Scientist: A tryptophan stands out on the helical face of this target, a four helix bundle protein. The target sequence is: MEKTCSFTNLNMWKLAHELVLQTYKVTSTYPKSELFCLTNQFRRAVVSIPANIAEGYKRLSKNEKLRFFNVAQASLEECRYYMILSKDLLYINDKTFETQMNQLLKTSKSLNKYCEKLLSDIRT

The starting minibinder is: MEDMTPEELEKAAAKMEKFLDEMEKNGGLSDEDLMTFRYALEMFKENGDEATKFVFRAEAKVLLQ

How do they meet?

Colleague: Every structure and binding outcome here is a prediction, with no experimental measurement behind it. That tryptophan, target W13, hydrogen-bonds to Y39 on binder helix 2, a helix that also meets target R44 and A51. Binder helix 3 gathers around target Y24. This starting binder is our first working design.

Scientist: Take the binder substitutions F37G, A51V and E59L. F37 rests on target R44, binder A51 touches target L21, and E59 hydrogen-bonds to target Y24 and forms a salt bridge with R44. Do they weaken the interaction?

Colleague: Yes, the predicted interaction weakens greatly. The mutant has no reliable placement on the target. Losing E59's polar partners or putting flexible glycine in a helix could be responsible.

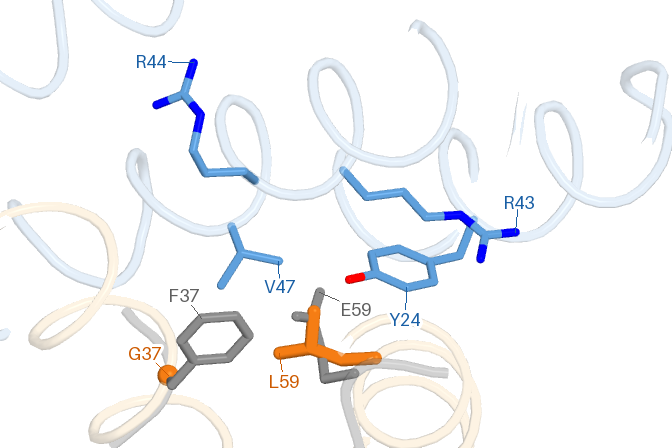
Binder E59L and F37G near target Y24, R43, R44 and V47, with old side chains gray, new ones orange and target residues blue. These views use one predicted model apiece and draw its polar contacts as dashes; some don't hold up in repeat predictions, and the text doesn't count them.

Scientist: Consider F37E, E46W and V62G. F37 lies against target R44, E46 touches target C5, and V62 grazes target F36 and N40. Is this mutant worse at binding than the working design?

Colleague: Yes, it is predicted to be far worse, and its position is uncertain. An acid near an arginine might seem attractive, but any benefit is hidden among changes that include another helical glycine.

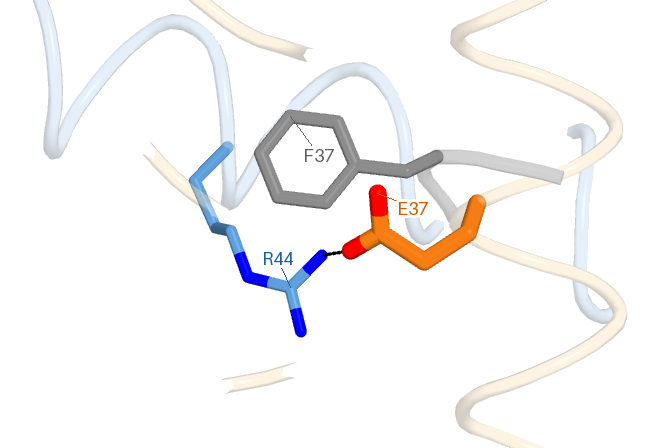
Binder F37E beside target R44.

Scientist: M35 contacts target A51, N52 and E55. Y39 lies against target F7, V47, P50 and A51 while bonding to W13, and E46 meets target C5. After M35Q, Y39L and E46R, how well does the binder bind?

Colleague: Probably much less well, with no dependable modelled arrangement. Leucine lacks tyrosine's ring and hydroxyl, which makes Y39L a suspect, though the effects can't be separated.

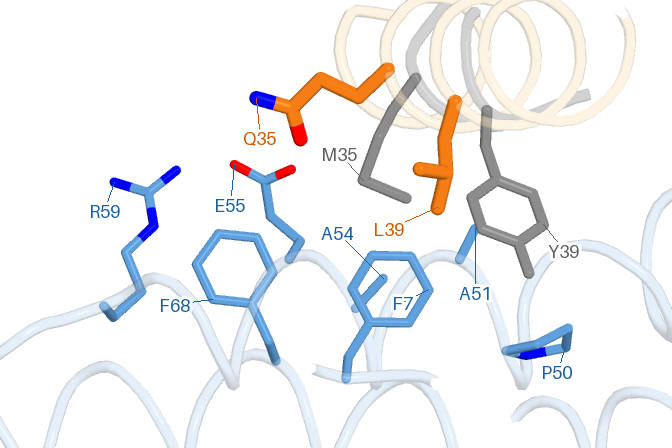
Binder Y39L and M35Q, laid onto the earlier design's pose, near target F7, P50, A51 and E55.

Scientist: E42D shortens a helix 2 acid that has no steady target partner. Which binds more strongly, this mutant or the working design?

Colleague: Neither; their predictions look equivalent, so E42 stays. D42 also finds no lasting partner, which may explain the tolerance. Binder E46 loses its contact with target C5 at no evident cost.

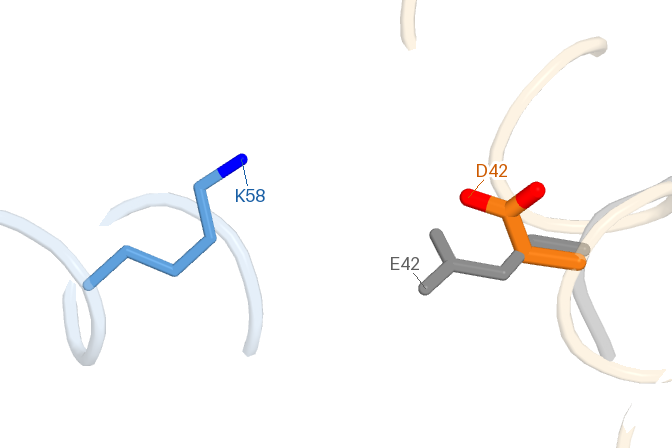
Binder E42D with target K58.

Scientist: Now M35Y, V55I and Q65V. M35 sits against target A51, N52 and E55, V55 meets target Y24, and Q65, at the binder's tail, has no regular contact. I need something at least as good as the working design. Does this clear that bar?

Colleague: No, it is predicted to fall far short. No trustworthy pose emerges, so crowding by the larger side chains at 35 and 55 is only a guess.

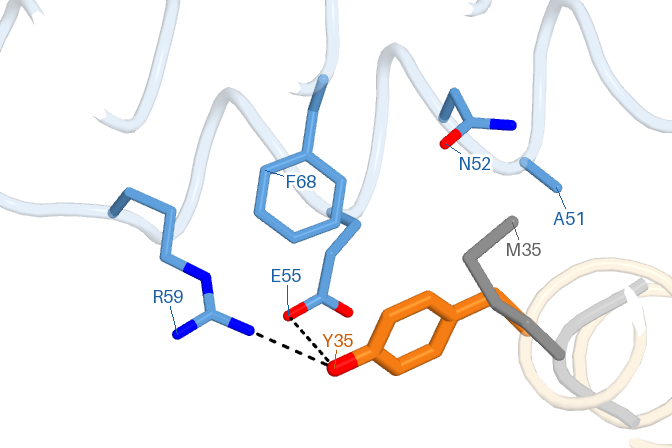
Binder M35Y near target A51, N52 and E55.

Scientist: V55Y alone replaces that helix 3 valine against target Y24. Does it weaken the interaction?

Colleague: Yes, computed binding weakens, and the new contacts are unresolved. The space beside Y24 may suit a compact side chain better than another ring.

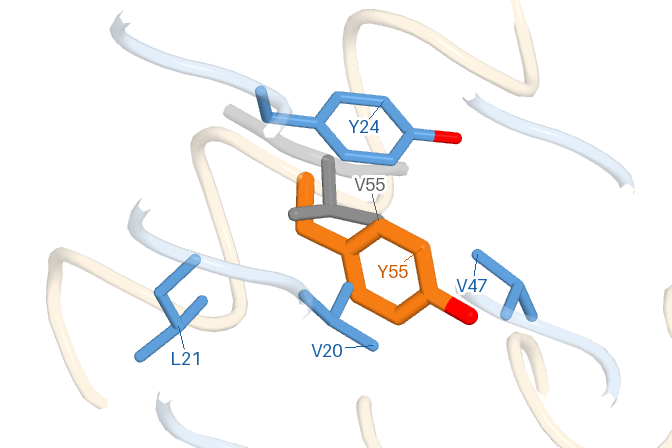
Binder V55Y among target V20, L21, Y24 and V47.

Scientist: M35F and V62E replace the methionine on target A51, N52 and E55 and the valine skimming target F36 and N40. Is this mutant a worse binder?

Colleague: Yes, it is predicted to be worse than the working design, without a clear docking position. A rigid ring at 35 or a charge near target F36 might fit poorly.

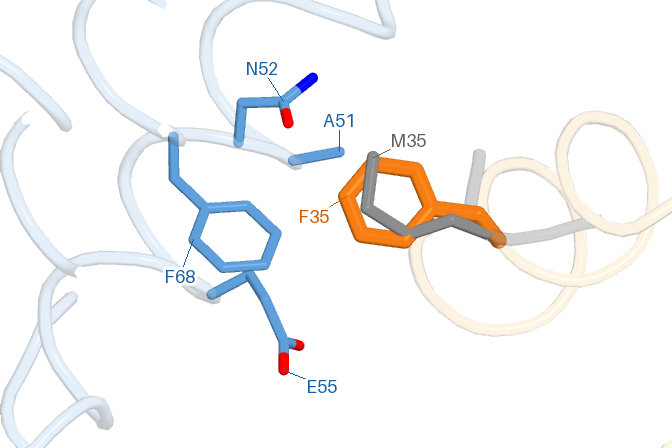
Binder M35F near target A51, N52, E55 and F68.

Scientist: F37 leans on target R44, E42 has no stable partner, and F54 leans on target Y24. After F37H, E42D and F54L, how well does it bind?

Colleague: Probably less well than before, and the modelled placement is unreliable. Since E42D alone is tolerated, losing one or both phenylalanines is the likelier cause.

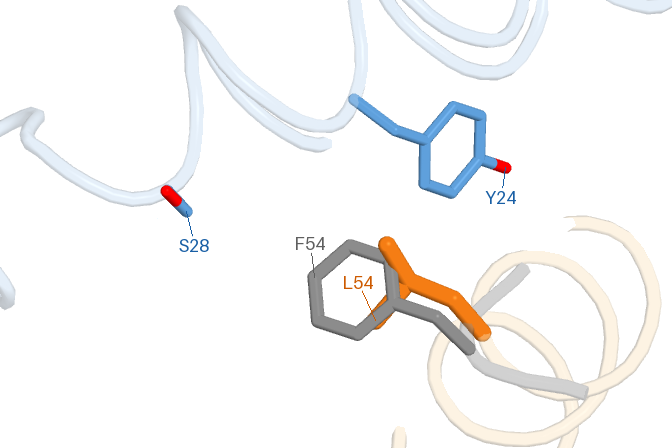
Binder F54L beside target Y24 and S28.

Scientist: Y39K, E46K and V55Y replace the tyrosine bonded to target W13, the glutamate on target C5 and the valine on target Y24. How does this mutant rank against the working design?

Colleague: The working design is expected to bind far more strongly. The mutant's contacts can't be assigned. V55Y already hurts alone, and lysine at 39 may add the cost of putting charge on a largely nonpolar patch.

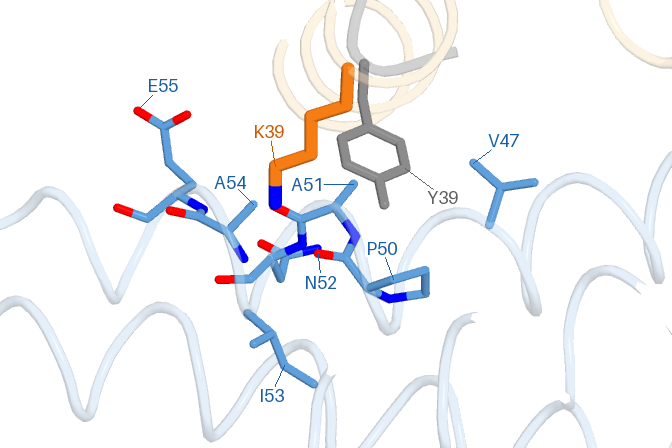
Binder Y39K, laid onto the earlier design's pose, near target V47, P50 and A51.

Scientist: Take M35Q by itself, replacing the methionine against target A51, N52 and E55. Does it at least match the working design?

Colleague: Yes, it is predicted to surpass it by a wide margin, and becomes the working design. Q35 rests on target S48 and A51. Binder Y39 and M43 now reach target H17, Y39 with a hydrogen bond. Meanwhile, binder E32 loses its hydrogen bonds to target S48 and N52, and T36 its bond to target R44. A flexible, neutral amide may suit this partly polar spot and let helix 2 settle differently. This also points to Y39L, E46R or both as the trouble in the earlier mutant containing M35Q.

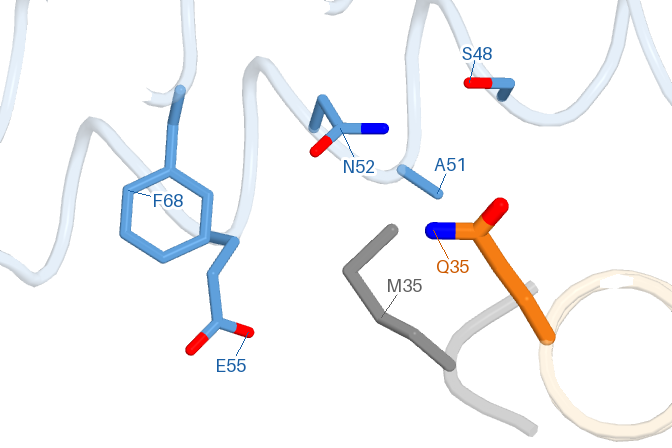
Binder M35Q near target S48, A51, N52 and E55.

Scientist: Next are M23E and V62L. M23, on helix 1, has no consistent target contact, and V62 only brushes target F36 and R44. Do they weaken the interaction?

Colleague: No, the predicted interaction tightens, and both are kept. E23 has no steady partner either, while L62 nestles against target L35 and F36. Leucine's longer reach into that hydrophobic patch is the likely reason, though it isn't tested alone.

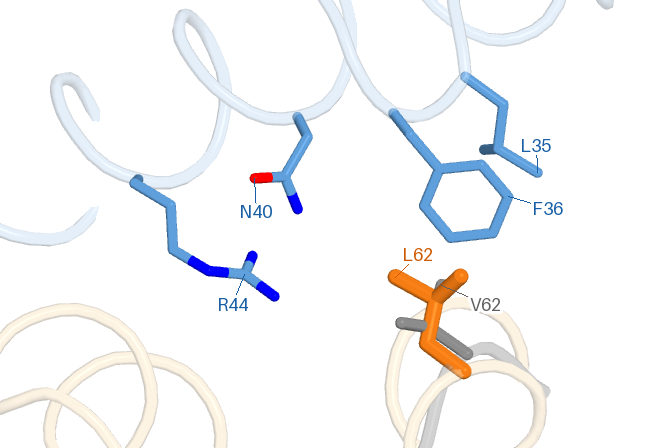
Binder V62L near target L35, F36, N40 and R44.

Scientist: What about Q35E, T36V and N47F? Q35 touches target S48 and A51, T36 touches target R44 and V47, and N47 lacks a regular partner. Is this mutant worse than the working design?

Colleague: Yes, its computed binding is worse. E35 and V36 keep the same neighbours and F47 gains target W13, so the contacts don't explain the loss. Partly burying a charge at 35 or removing the hydroxyl at 36 might cost something.

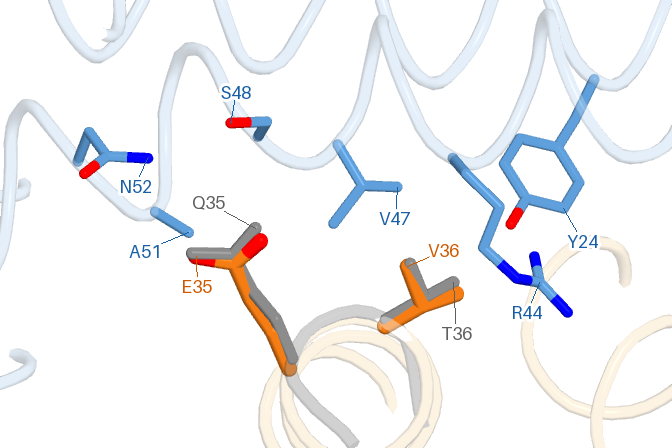
Binder Q35E and T36V near target R44, V47, S48 and A51.

Scientist: A58, on helix 3, sits against target Y24. After A58E, how well does the binder bind?

Colleague: Much less well, by the prediction. Yet E58 keeps Y24 and forms a salt bridge with target R43, while binder F54 gains target K25. The contacts offer no clear cause. Stripping water from a glutamate can cost more than a salt bridge repays, depending on its surroundings.

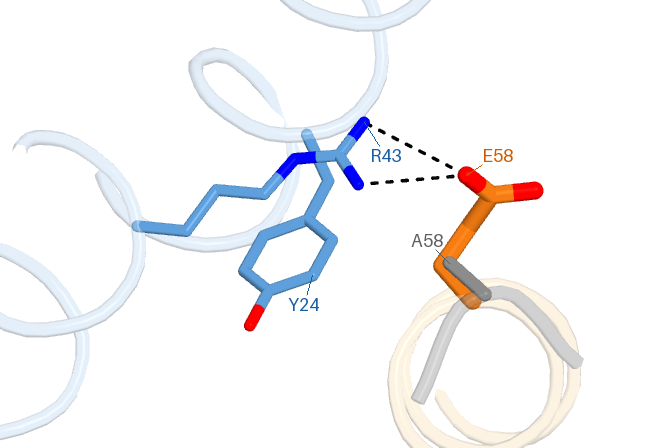
Binder A58E beside target Y24 and R43.

Scientist: Combine E42W, N47F and A58E. Neither E42 nor N47 holds a target contact, and A58 meets target Y24. Which binds more strongly, mutant or working design?

Colleague: The mutant appears stronger in the prediction, so all three carry forward. W42 covers target F7, T8 and W13, F47 meets target W13 and H17, and E58 again pairs with target R43. Binder Y39 moves its hydrogen bond from H17 to W13, and M43 leaves W13. Since A58E alone hurts, the new rings around the target's tryptophan plausibly supply the gain, though neither can be credited separately.

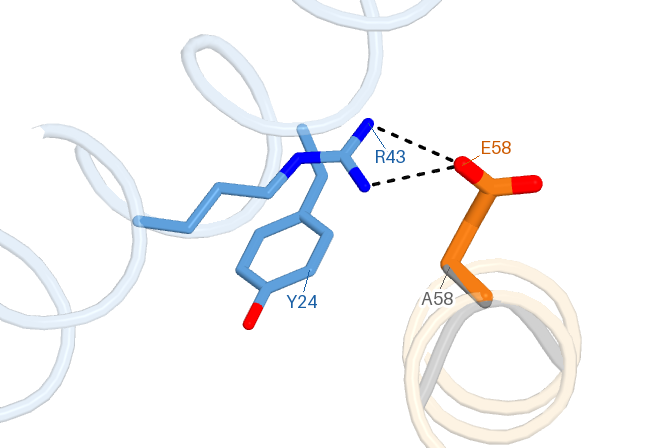
Binder A58E in the combined mutant, with target Y24 and R43.

Scientist: Q35L and V55I change the glutamine on target A51 and the valine on target Y24. Does this mutant clear the bar of the new working design?

Colleague: No, its predicted binding falls far short. Both residues keep their partners. Binder E32 regains its bonds to target S48 and N52, while Y39 loses target V47 and F54 loses target S28. Those E32 bonds recall the starting design, so a hydrophobic residue at 35 may favor a poorer seating of helix 2. V55I could also contribute.

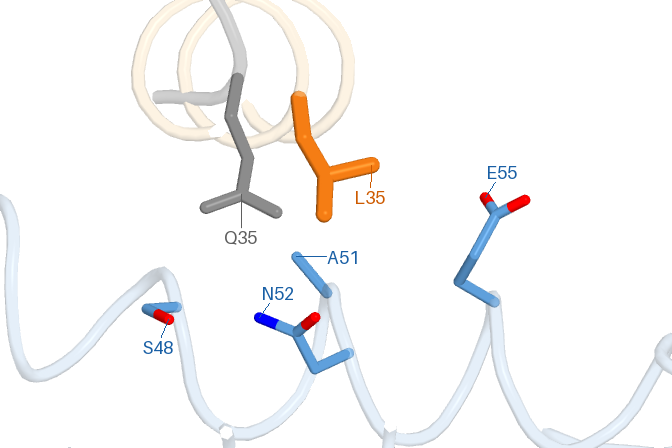
Binder Q35L near target S48, A51, N52 and E55.

Scientist: Consider K11E, W42R and L62V. K11, on helix 1, has no steady partner, W42 covers target F7, T8 and W13, and L62 meets target L35 and F36. Do they weaken the interaction?

Colleague: Yes, the modelled interaction weakens. R42 retains only F7, V62 just grazes target F36 and R44, and E11 gains nothing. Binder F47 also loses target H17, although M43 regains W13. Thinner hydrophobic packing at both patches probably accounts for it.

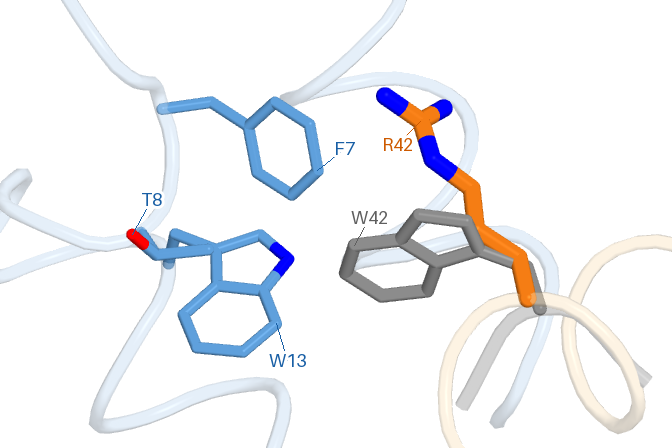
Binder W42R near target F7, T8 and W13.

Scientist: E32D and D33E swap neighbouring acids on helix 2. E32 lies along target R44, and D33 forms a salt bridge with it. Is this mutant worse at binding?

Colleague: Yes, it is predicted to be worse than the working design. D32 hardly reaches R44, and E33 has no lasting contact. The charge is unchanged, so side-chain length and placement seem to matter.

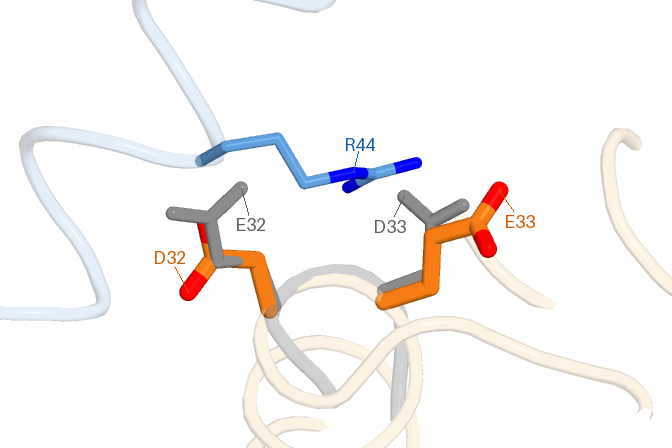
Binder D33E and E32D beside target R44.

Scientist: M43, on helix 2, rests against target H17. After M43N, how well does it bind?

Colleague: Less well than before is the prediction. N43 still touches H17, binder Y39 gains a hydrogen bond to it, and F54 gains target K25, so the contacts leave the loss unexplained. Short, polar asparagine may fill the space less well.

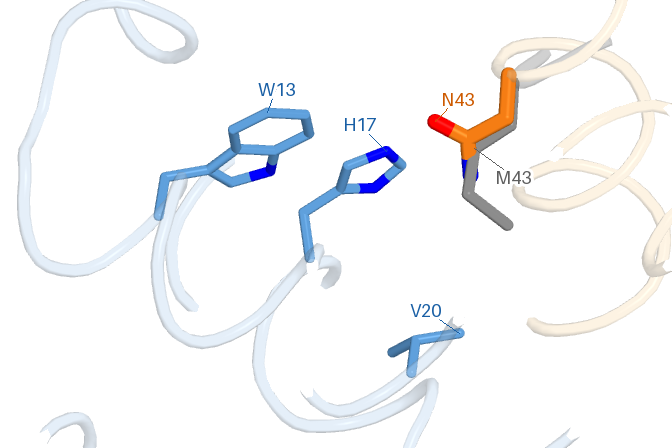
Binder M43N near target W13, H17 and V20.

Scientist: Which design is best overall?

Colleague: The one carrying M23E, M35Q, E42W, N47F, A58E and V62L. It is predicted to bind far better than the start, with a confidently modelled interface. Its sequence is: MEDMTPEELEKAAAKMEKFLDEEEKNGGLSDEDLQTFRYALWMFKEFGDEATKFVFREEAKLLLQ

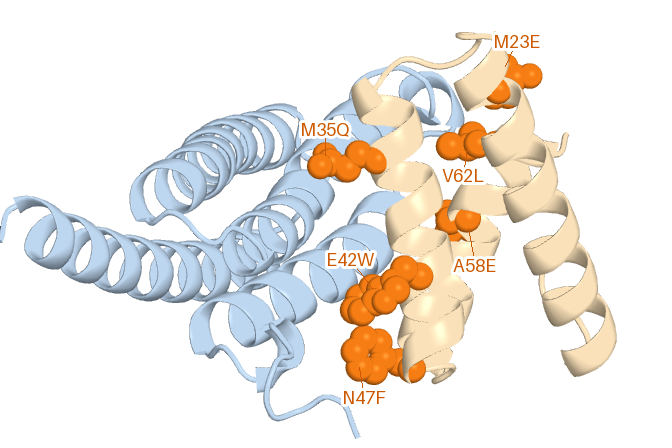
The whole final complex, with the target pale blue, the binder pale orange and side chains that differ from the start as orange spheres.

Scientist: What does this target want from a binder?

Colleague: On helix 2, the predictions favor aromatic residues at 39, 42 and 47 around target W13, with methionine at 43 against target H17. Neutral, polar glutamine at 35, beside target A51, is the clearest single gain. Binder E32, D33 and T36 meet target R44, with aspartate supplying the salt bridge.

On helix 3, they favor keeping F54, compact V55 and hydrogen-bonding E59 around target Y24, with leucine at 62 reaching target L35 and F36. E58 pairs with target R43, but appears in an improved design only alongside the added aromatics.

They argue against tyrosine at 55, asparagine at 43 and swapping the acids at 32 and 33. Less directly, since these come with other substitutions, they discourage helical glycines, replacing Y39, and hydrophobic or acidic residues at 35. A new salt bridge or hydrogen bond alone is no assurance of better predicted binding.